A glutamate on a β-strand sits at the centre of this site, offering both its backbone and its charged side chain to a binder. It belongs to a response regulator receiver protein from Oleidesulfovibrio, and the binder is a 124-residue nanobody.

Target sequence: MATILIADDDPVTRTTLSIMLEDEDHEVYEAADSAETLDLLETTEPHVVFMDMVLPDCEAGEGITRVRRAAPAVTIIAMTGQPDTARFSAMARDAGCKECLIKPFEKNRVLALTRKVLAARGHKV

Starting nanobody: QVQLVESGGGLVQAGGSLTLSCVASGRPISKFTMGWFRQAPGKEREFVAAIRMIGGTTNYADSVKGRFTISRDDAKNTVYLQMNSLKPEETAVYYCAASPRPYYSESEEEYRYWGQGTQVTVSS

Computed backbone of the complex, before any changes:
């Protein structure tokens, strides 16, 4: 069990991920933009943040930078959609994010990646 | 899994008061923005009130502002809706809802968990 934050302005995306992760007994919080994300970082102390490359209140990739500055110990999994997947994946890596998910998500991929990053943090998976 | 159970509905005369309760189980309500919605027969479900996860700020639909009060008791894992000066048009099923976002929304799509509803009937 871990605390996970999902930052994406699309409620369908947030609902989909939340169901997948809560089925694995994770505690899940949601944010619609980077400002909400930063508020939740202080309040919930998440282990992992799934963060969309495109948020309505900042430039692409800037959300990752803000989270890394505010909570350097948090693991970020970037999320990107089509058509610019390669460009956004590269931007995520340049911002210091090692992991990226491509929309639309497959449950097995999401859960496998979550277990991978939690194991790397020393969590029992 | 979070379960929400409303209670306190019933029949009340116009101008009267009623307090609704919503008890949560599974997770603490301090981890949610809590809301109340209502649905009159044949109408769409509409926002009534919310209390935010962070800061505890409350928000109300214009039609109930000044008459309804939402509050929470984290120790009892319960959210309340105090309804005063009730009007016949407020007859509806009232639903408790929980959102994992820190800020309120009037859109029901933002609420993940819902109670079964409790009937409130305001007689003229």
């Amino acid at each position: 069990m871990a605390t996970i934050l999902i930052a994406d302005d699309d409620p369908v995306t947030r609902t989909t991920l939340s169901i997948m992760l809560e089925d694995e007994d994770h505690e899940v919080y949601e944010a619609a933009d980077s400002a909400e994300t930063l508020d939740l970082l202080e309040t919930t102390e998440p282990h992992v943040v799934f963060m969309d490359m495109v948020l309505p209140d900042c430039e692409a990739g800037e959300g990752i930078t803000r989270v890394r500055r505010a909570a350097p110990a948090v693991t970020i999994i970037a999320m990107t959609g089509q058509p610019d997947t390669a460009r956004f994946s590269a931007m995520a890596r340049d911002a210091g994010c090692k992991e990226c998910l491509i929309k639309p998500f497959e449950k097995n991929r999401v859960l496998a990646l979550t277990r991978k990053v939690l194991a790397a943090r020393g969590h029992k998976v | 899994q979070v379960q929400l159970v409303e209670s306190g509905g019933g029949l009340v005369q116009a101008g009267g008061s009623l307090t609704l309760s919503c008890v949560a189980s599974g997770r603490p309500i301090s981890k949610f923005t809590m809301g109340w919605f209502r649905q009159a027969p044949g109408k769409e479900r509409e926002f009534v009130a919310a209390i935010r996860m962070i800061g505890g700020t409350t928000n109300y639909a214009d039609s109930v502002k000044g008459r309804f009060t939402i509050s929470r008791d984290d120790a009892k894992n319960t959210v309340y809706l105090q309804m005063n000066s009730l009007k016949p048009e407020e007859t509806a099923v009232y639903y408790c809802a929980a959102s994992p976002r820190p800020y309120y929304s009037e859109s029901e799509e933002e609420y993940r968990y819902w109670g079964q509803g409790t009937q409130v009937t305001v007689s003229s």

Numbering runs sequentially along each chain, with no antibody scheme. All structures and outcomes here come from computation, and none has been measured in an assay.

The central glutamate is the target's Glu30, on a strand with Glu27, Val28 and Tyr29. One flanking helix carries Arg14, Thr15 and Glu22, and another carries Glu36, Asp39, Leu40 and Thr43. The starting nanobody lays CDR3 across the strand, with CDR1 near the target's Tyr29 and CDR2 near its Leu40 and Thr43. Each candidate is compared with the parent, the best design up to that point, and mutations always refer to the binder.

Bearing P100S+P102Q, the binder is predicted to bind the target less strongly. In CDR3, Ser100 keeps the proline's backbone hydrogen bond to the target's Glu30. Gln102 still touches the target's Leu40 but gives up Glu36, and the binder's Ile54 slips off Asp39. Removing both prolines may loosen the loop, though their effects cannot be separated. The parent stays.

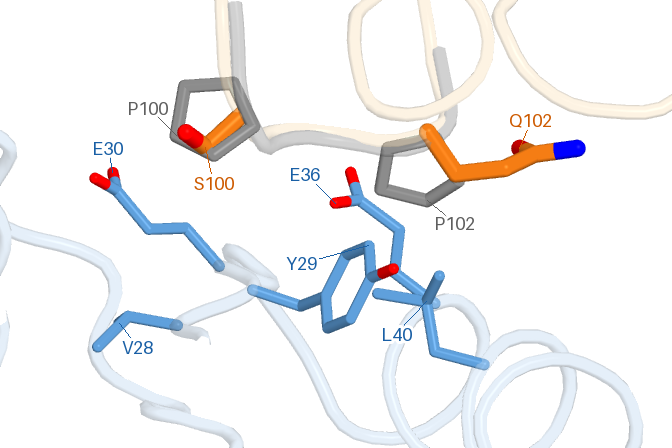
P100S+P102Q near the target's Tyr29, Glu30, Glu36 and Leu40, with old side chains in gray, new ones in orange and target residues in blue. These views use one predicted model apiece and draw its polar contacts as dashes; the description keeps to bonds found in a majority of the models.

When P100I+S107L is modeled, the complex is stabilized. Ile100 retains the backbone bond to the target's Glu30 and extends its nonpolar contact to Val28 and Tyr29. Position 107, also in CDR3, has no lasting contact as either serine or leucine. Wider coverage of the strand might help, but neither mutation can take the credit alone. This candidate becomes the parent.

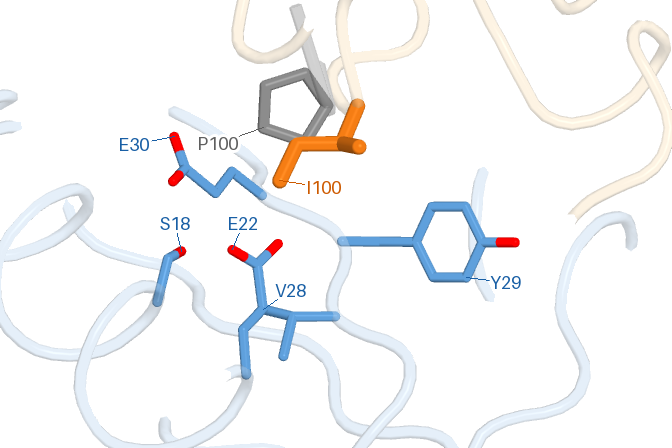
P100I beside the target's Val28, Tyr29 and Glu30.

If the parent is edited by T33S+I100P+E106S, it is expected to bind less strongly. The restored proline no longer reaches the target's Val28, and the binder's Arg27 loses its hydrogen bond to that residue's backbone. Positions 33 in CDR1 and 106 in CDR3 stay clear of the target, yet could influence loop shape, so the proline is not necessarily responsible. The candidate is dropped.

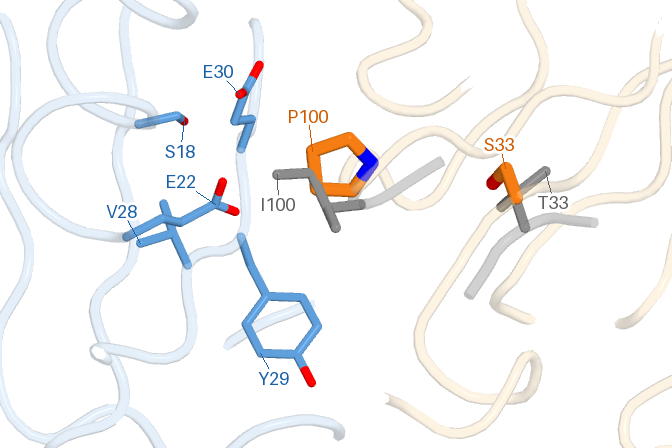
I100P and T33S, shown with the target's Val28, Tyr29 and Glu30.

With R27I+S30L+Y103D, predicted binding is much weaker, and the model cannot place the binder reliably. In the parent, Arg27 of CDR1 lies against the target's Glu27 and Tyr29 and bonds to the Val28 backbone, while Ser30 only grazes Thr43. The binder's Tyr103 touches the target's Glu36 and hydrogen-bonds to Asp39. An aspartate would probably be repelled there, though any of these mutations could contribute. None is kept.

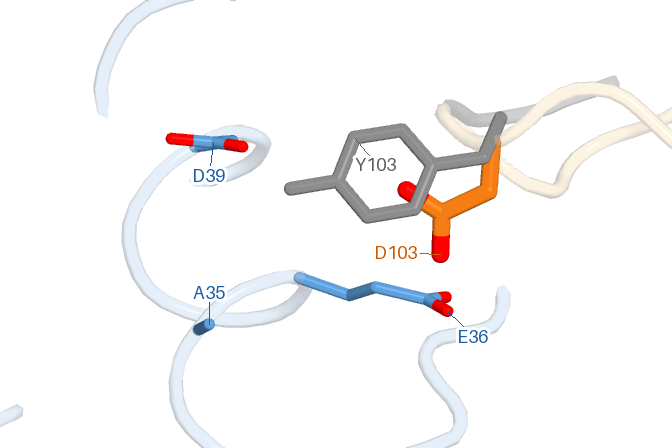
Y103D laid onto the parent's pose, next to the target's Ala35, Glu36 and Asp39.

Modeling I100P+Y103R leaves the stability of the complex about the same. Arg103 trades the tyrosine's hydrogen bond to the target's Asp39 for salt bridges to Asp33 and Glu36, a natural match for this acidic patch. Meanwhile Pro100 and Arg27 again lose touch with the target's Val28. The effects may cancel, or both may be small. The parent is retained.

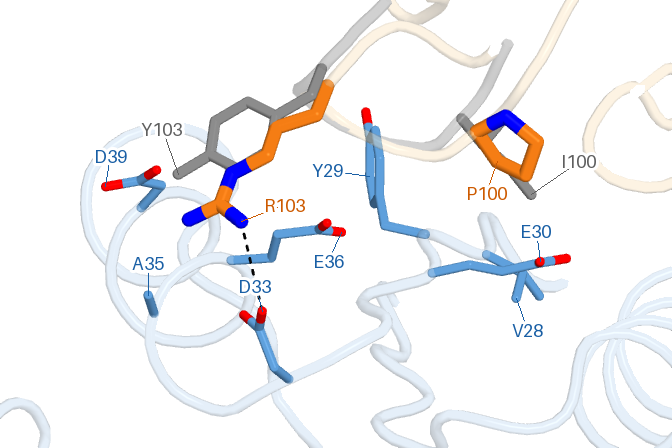
I100P+Y103R with the target's Val28, Glu30, Asp33, Glu36 and Asp39.

Edited by Y103R+E106T, the binder is expected to hold the target less strongly. Arg103 forms the same salt bridges to the target's Asp33 and Glu36, and Thr106 stays off the interface like the glutamate it replaces. The contacts do not explain the decline, but they show that new salt bridges are no guarantee of a gain. The parent stays.

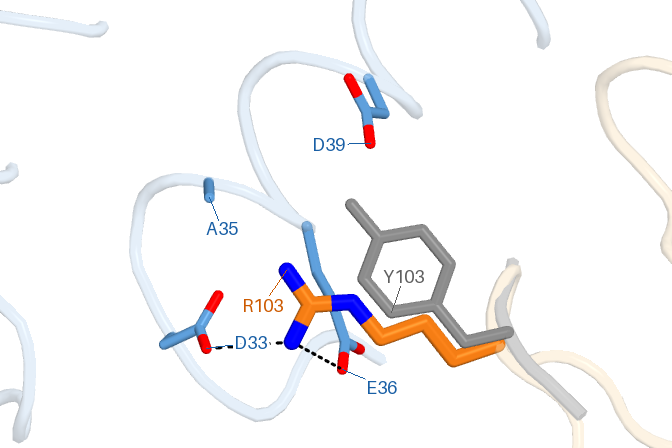
Y103R among the target's Asp33, Glu36 and Asp39.

Bearing F32L+Y103R+E106T, the binder is predicted to bind more strongly. This differs from the previous candidate only by F32L, so that CDR1 mutation makes the difference in this background. Neither Phe32 nor Leu32 has a stable contact with the target, which suggests an indirect effect, perhaps on how the loops settle. Arg103 keeps its salt bridges, and the binder's framework residue Gln1 now meets the target's Glu22 and the His26 backbone. All three mutations pass into the new parent.

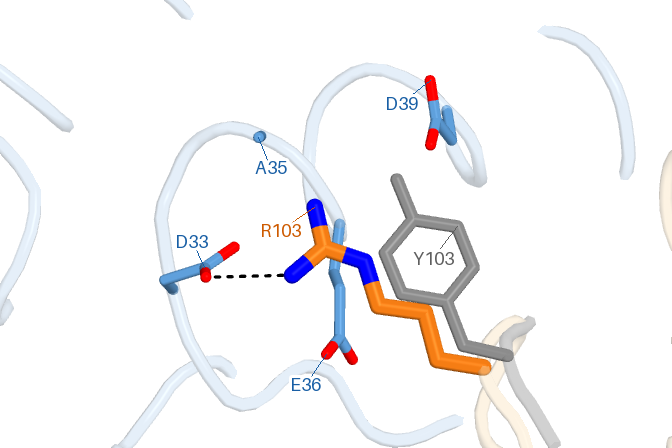
Y103R facing the target's Asp33, Ala35, Glu36 and Asp39.

When I100F+E110N+Y113R is modeled, the complex is essentially unaffected. Phe100 covers the same stretch of strand as isoleucine and also reaches the target's Glu22. Further along CDR3, Asn110 replaces a salt bridge to the target's Arg14 with a hydrogen bond and removes a negative charge near Glu30. Arg113 turns the tyrosine's hydrogen bond to Glu22 into a salt bridge, while the binder's Gln1 disengages. With no net gain, the parent stands.

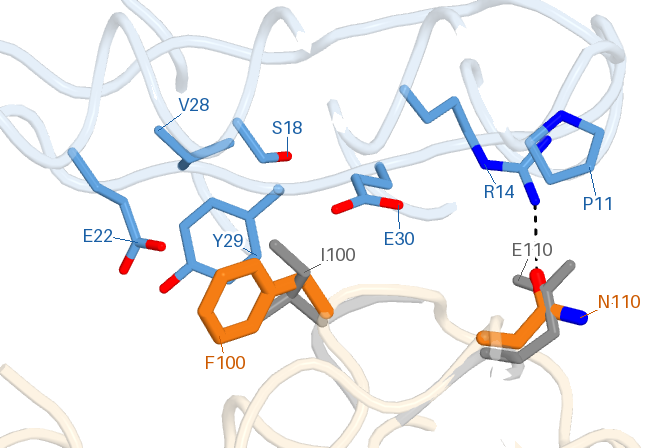
I100F and E110N with the target's Arg14, Glu22, Val28 and Glu30.

If the parent takes P102N+R112T, it is expected to bind far less strongly. Arg112 in CDR3 rests on the target's Thr15 and forms salt bridges with Glu22 and Glu30, whereas the short, neutral threonine makes no lasting contact. Asn102 stays on the target's Leu40 and gains a backbone hydrogen bond with Glu36, but the binder's Arg103 loses its salt bridge to Glu36. The missing charge pairs are a plausible cause. Both mutations are discarded.

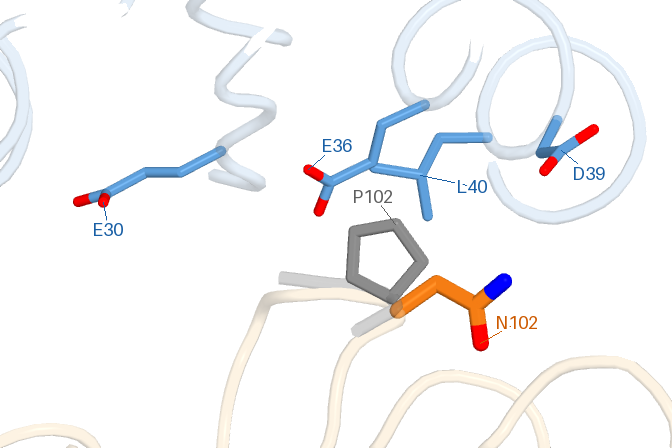
P102N near the target's Glu36, Asp39 and Leu40.

With R101L alone, predicted binding is much weaker. Leucine fits against the target's Arg14, Glu30 and Ala31 and removes the like-charge encounter with Arg14, but it cannot replace the arginine's salt bridge to Glu36. The binder's CDR2 also loses contact with the target's Leu40 and Thr43. The salt bridge appears to be worth more than the nearby repulsion costs, so Arg101 remains.

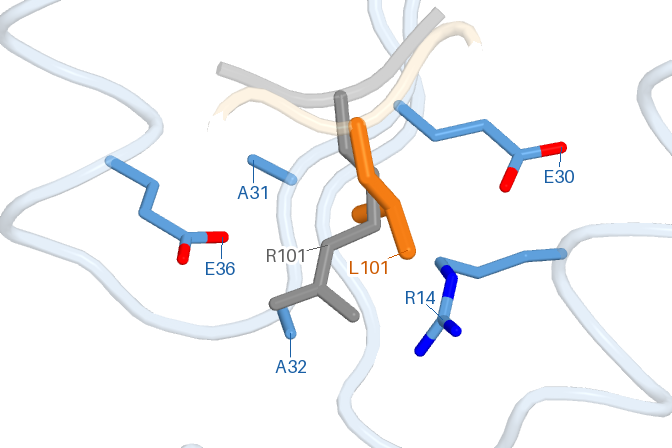
R101L surrounded by the target's Arg14, Glu30, Ala31 and Glu36.

Modeling I54L destabilizes the complex. In CDR2, Ile54 lies against the target's Asp39 and Thr43, while leucine keeps only Thr43. The side chains are alike in size and hydrophobicity, so isoleucine's branch close to the backbone probably fits this helix better. A new hydrogen bond from the binder's Gln1 to the target's Glu22 backbone does not compensate, and Ile54 stays.

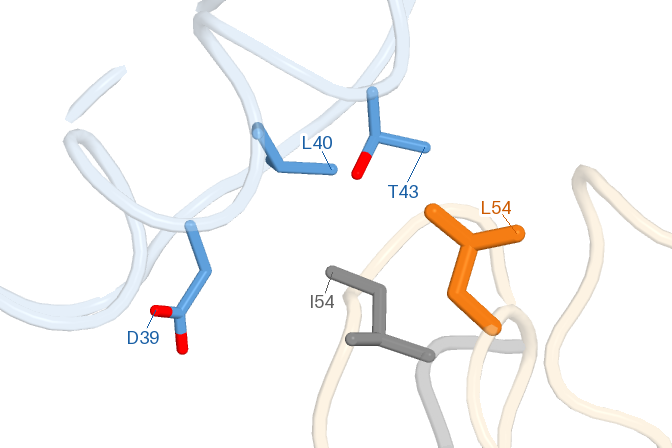
I54L beside the target's Asp39, Leu40 and Thr43.

Edited by R27F+R103N, the binder is expected to bind far less strongly, and no trustworthy arrangement of the complex emerges. The parent's Arg27 bonds to the target's Val28 backbone and leans on Tyr29, while its Arg103 pairs with Asp33 and Glu36. Stripping positive charge from both sides of an acidic site is a likely problem, although the share of each mutation is unknown. The parent is retained.

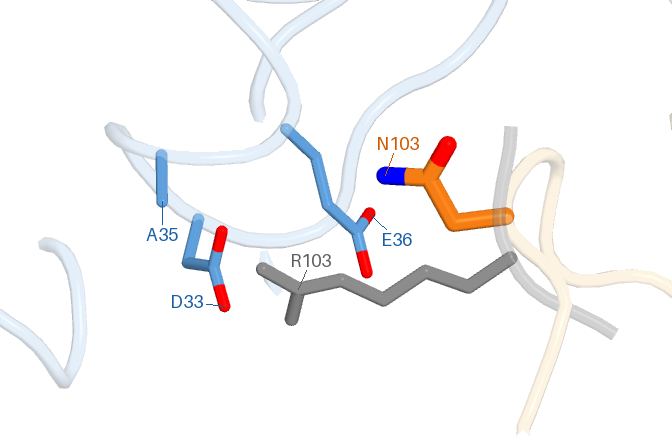
R103N near the target's Asp33, Ala35 and Glu36.

Bearing R112E, the binder is predicted to bind much less strongly, again without a dependable placement. The mutation puts a negative charge where arginine bridges the target's Glu22 and Glu30, presumably turning attraction into repulsion. Together with the earlier threonine variant, this points to a need for a long, positive side chain. Arg112 stays.

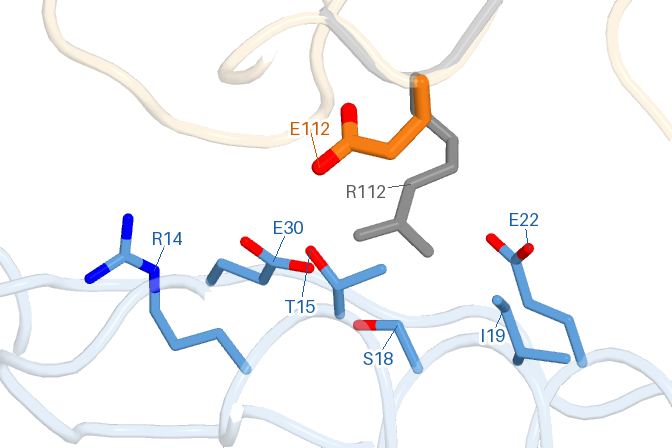
R112E laid onto the parent's pose, with the target's Arg14, Thr15, Glu22 and Glu30.

When Y113R is modeled by itself, the complex is greatly destabilized. Arg113 makes a salt bridge to the target's Glu22 in place of the tyrosine's hydrogen bond, but the binder's Gln1 lets go and its Met53 leaves the target's Leu40. The aromatic ring may help position the binder. The same mutation is tolerated alongside I100F+E110N, so its cost depends on context, which the contacts do not fully explain. Tyr113 is kept.

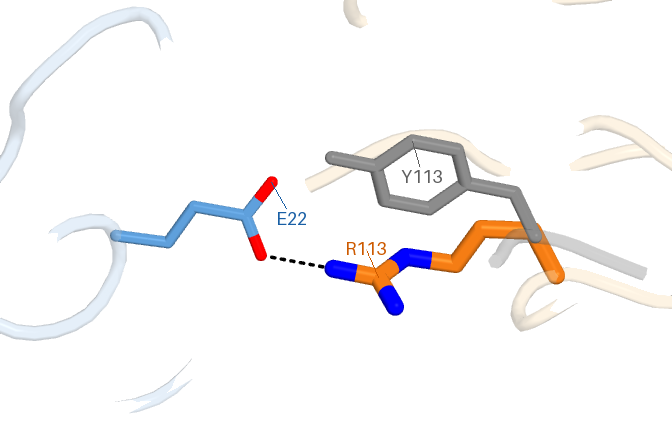
Y113R next to the target's Glu22.

If the parent is edited by I100L+P102F, it is expected to bind about as strongly as before. Leu100 keeps the backbone bond to the target's Glu30 but loses Tyr29. The larger Phe102 spreads over the target's Glu36, Asp39 and Leu40 and adds a backbone hydrogen bond with Glu36. The binder's Lys31 gains a salt bridge to the target's Glu27, while Met53 shifts from Leu40 to Tyr29 and Gln1 disengages. These exchanges seem to balance, and the parent stays.

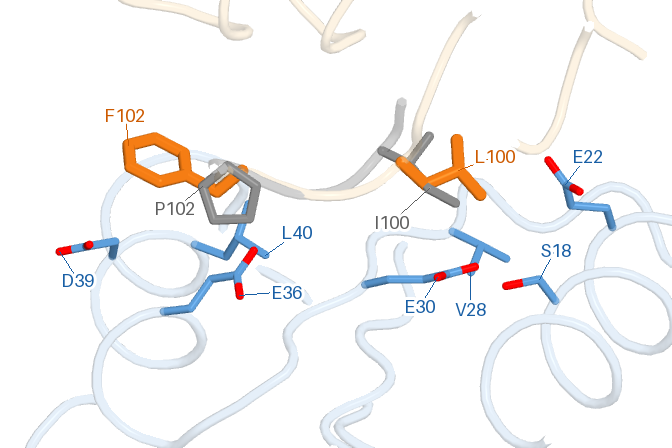
I100L+P102F with the target's Val28, Glu30, Glu36, Asp39 and Leu40.

With I100R+E110Y, predicted binding is far weaker. Arg100 reaches the target's Glu22 for a salt bridge but gives up Val28, Tyr29 and the backbone bond to Glu30. Tyr110 forfeits the salt bridge to the target's Arg14 and merely brushes Glu36. Every other residue tried at position 100 preserves that backbone bond, making its loss a suspect, though the tyrosine may share the cost. The candidate is dropped.

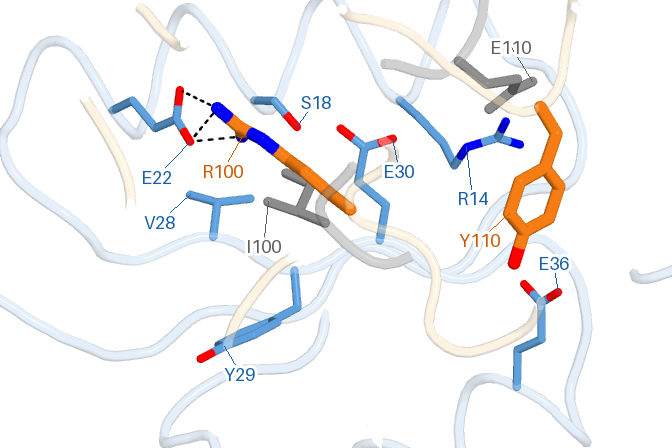
I100R+E110Y with the target's Arg14, Glu22, Tyr29, Glu30 and Glu36.

Modeling K31L strongly destabilizes the complex. Lys31 in CDR1 lies along the target's Tyr29, and leucine fails to hold any contact. Lysine's longer chain may be needed to reach the ring, and its charge may suit the acidic surroundings, but the drop is larger than this modest contact would suggest. Lys31 stays.

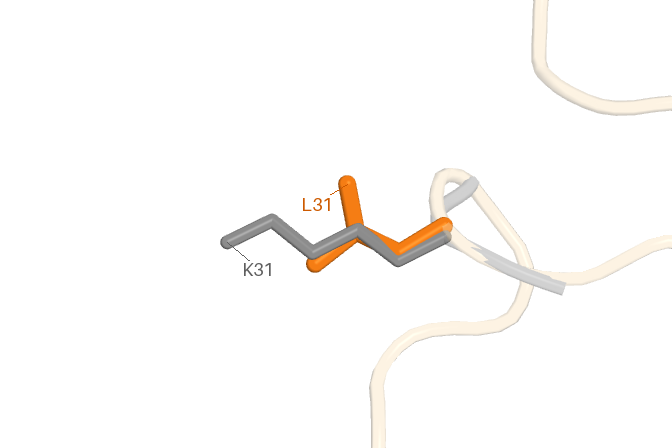
K31L, with the parent laid onto the new pose and no target residue close enough to be drawn.

Edited by I100P alone, the binder is expected to bind more strongly. Proline gives up the target's Val28 but keeps Tyr29 and the backbone bond to Glu30, and the binder's Tyr113 now also rests against Glu22. This time Arg27 retains its bond to the target's Val28 backbone. Proline's rigidity may favor the bound loop shape in this background, a benefit not seen in the earlier combinations. The mutation is carried forward.

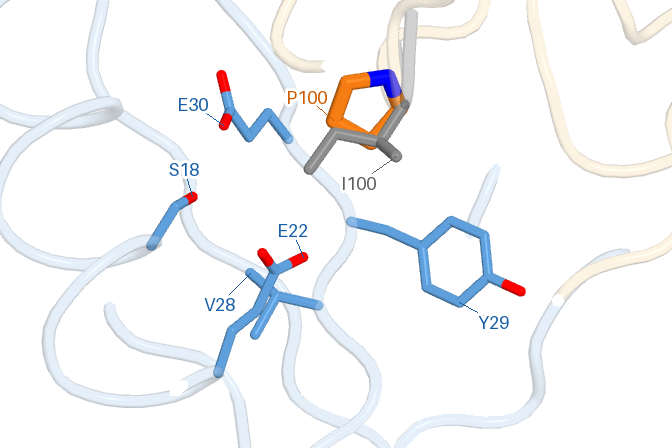
I100P beside the target's Glu22, Val28, Tyr29 and Glu30.

That candidate is the best overall. It differs from the start by F32L+Y103R+E106T+S107L, has a confidently modeled interface and is predicted to bind far more strongly.

Final nanobody: QVQLVESGGGLVQAGGSLTLSCVASGRPISKLTMGWFRQAPGKEREFVAAIRMIGGTTNYADSVKGRFTISRDDAKNTVYLQMNSLKPEETAVYYCAASPRPRYSTLEEEYRYWGQGTQVTVSS

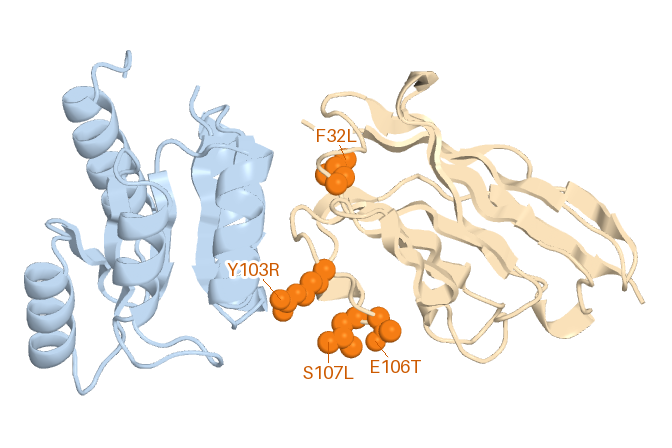
The whole final complex, with the target in pale blue, the binder in pale orange and side chains that differ from the start as orange spheres.

Against this target, the predictions favor a CDR3 that pairs backbone to backbone with Glu30 and places positive charges on the acidic residues around it. Binder position 100 does best with proline in the final background, although other nonpolar residues are accommodated. Arg101, facing the target's Glu36, and Arg112, facing Glu30, have the clearest support. Arg103 suits the target's Asp33 and Glu36, but yields a predicted gain only in company with Leu32. The binder's Pro102 on the target's Leu40 and its Glu110 opposite Arg14 are reasonable to keep, though neither is tested alone.

At the edges, the predictions favor the binder's Lys31 against the target's Tyr29, Ile54 against Asp39 and Thr43, and Tyr113 against Glu22. They also lean toward Arg27 along the strand, on evidence from combined mutations only. They disfavor acidic side chains facing the target's carboxylates, neutral replacements for the interface arginines and lysine, and loss of the Glu30 backbone bond. Adding arginine wherever a glutamate is in reach does not reliably improve predicted binding, and residues that never touch the target can still decide how a candidate fares.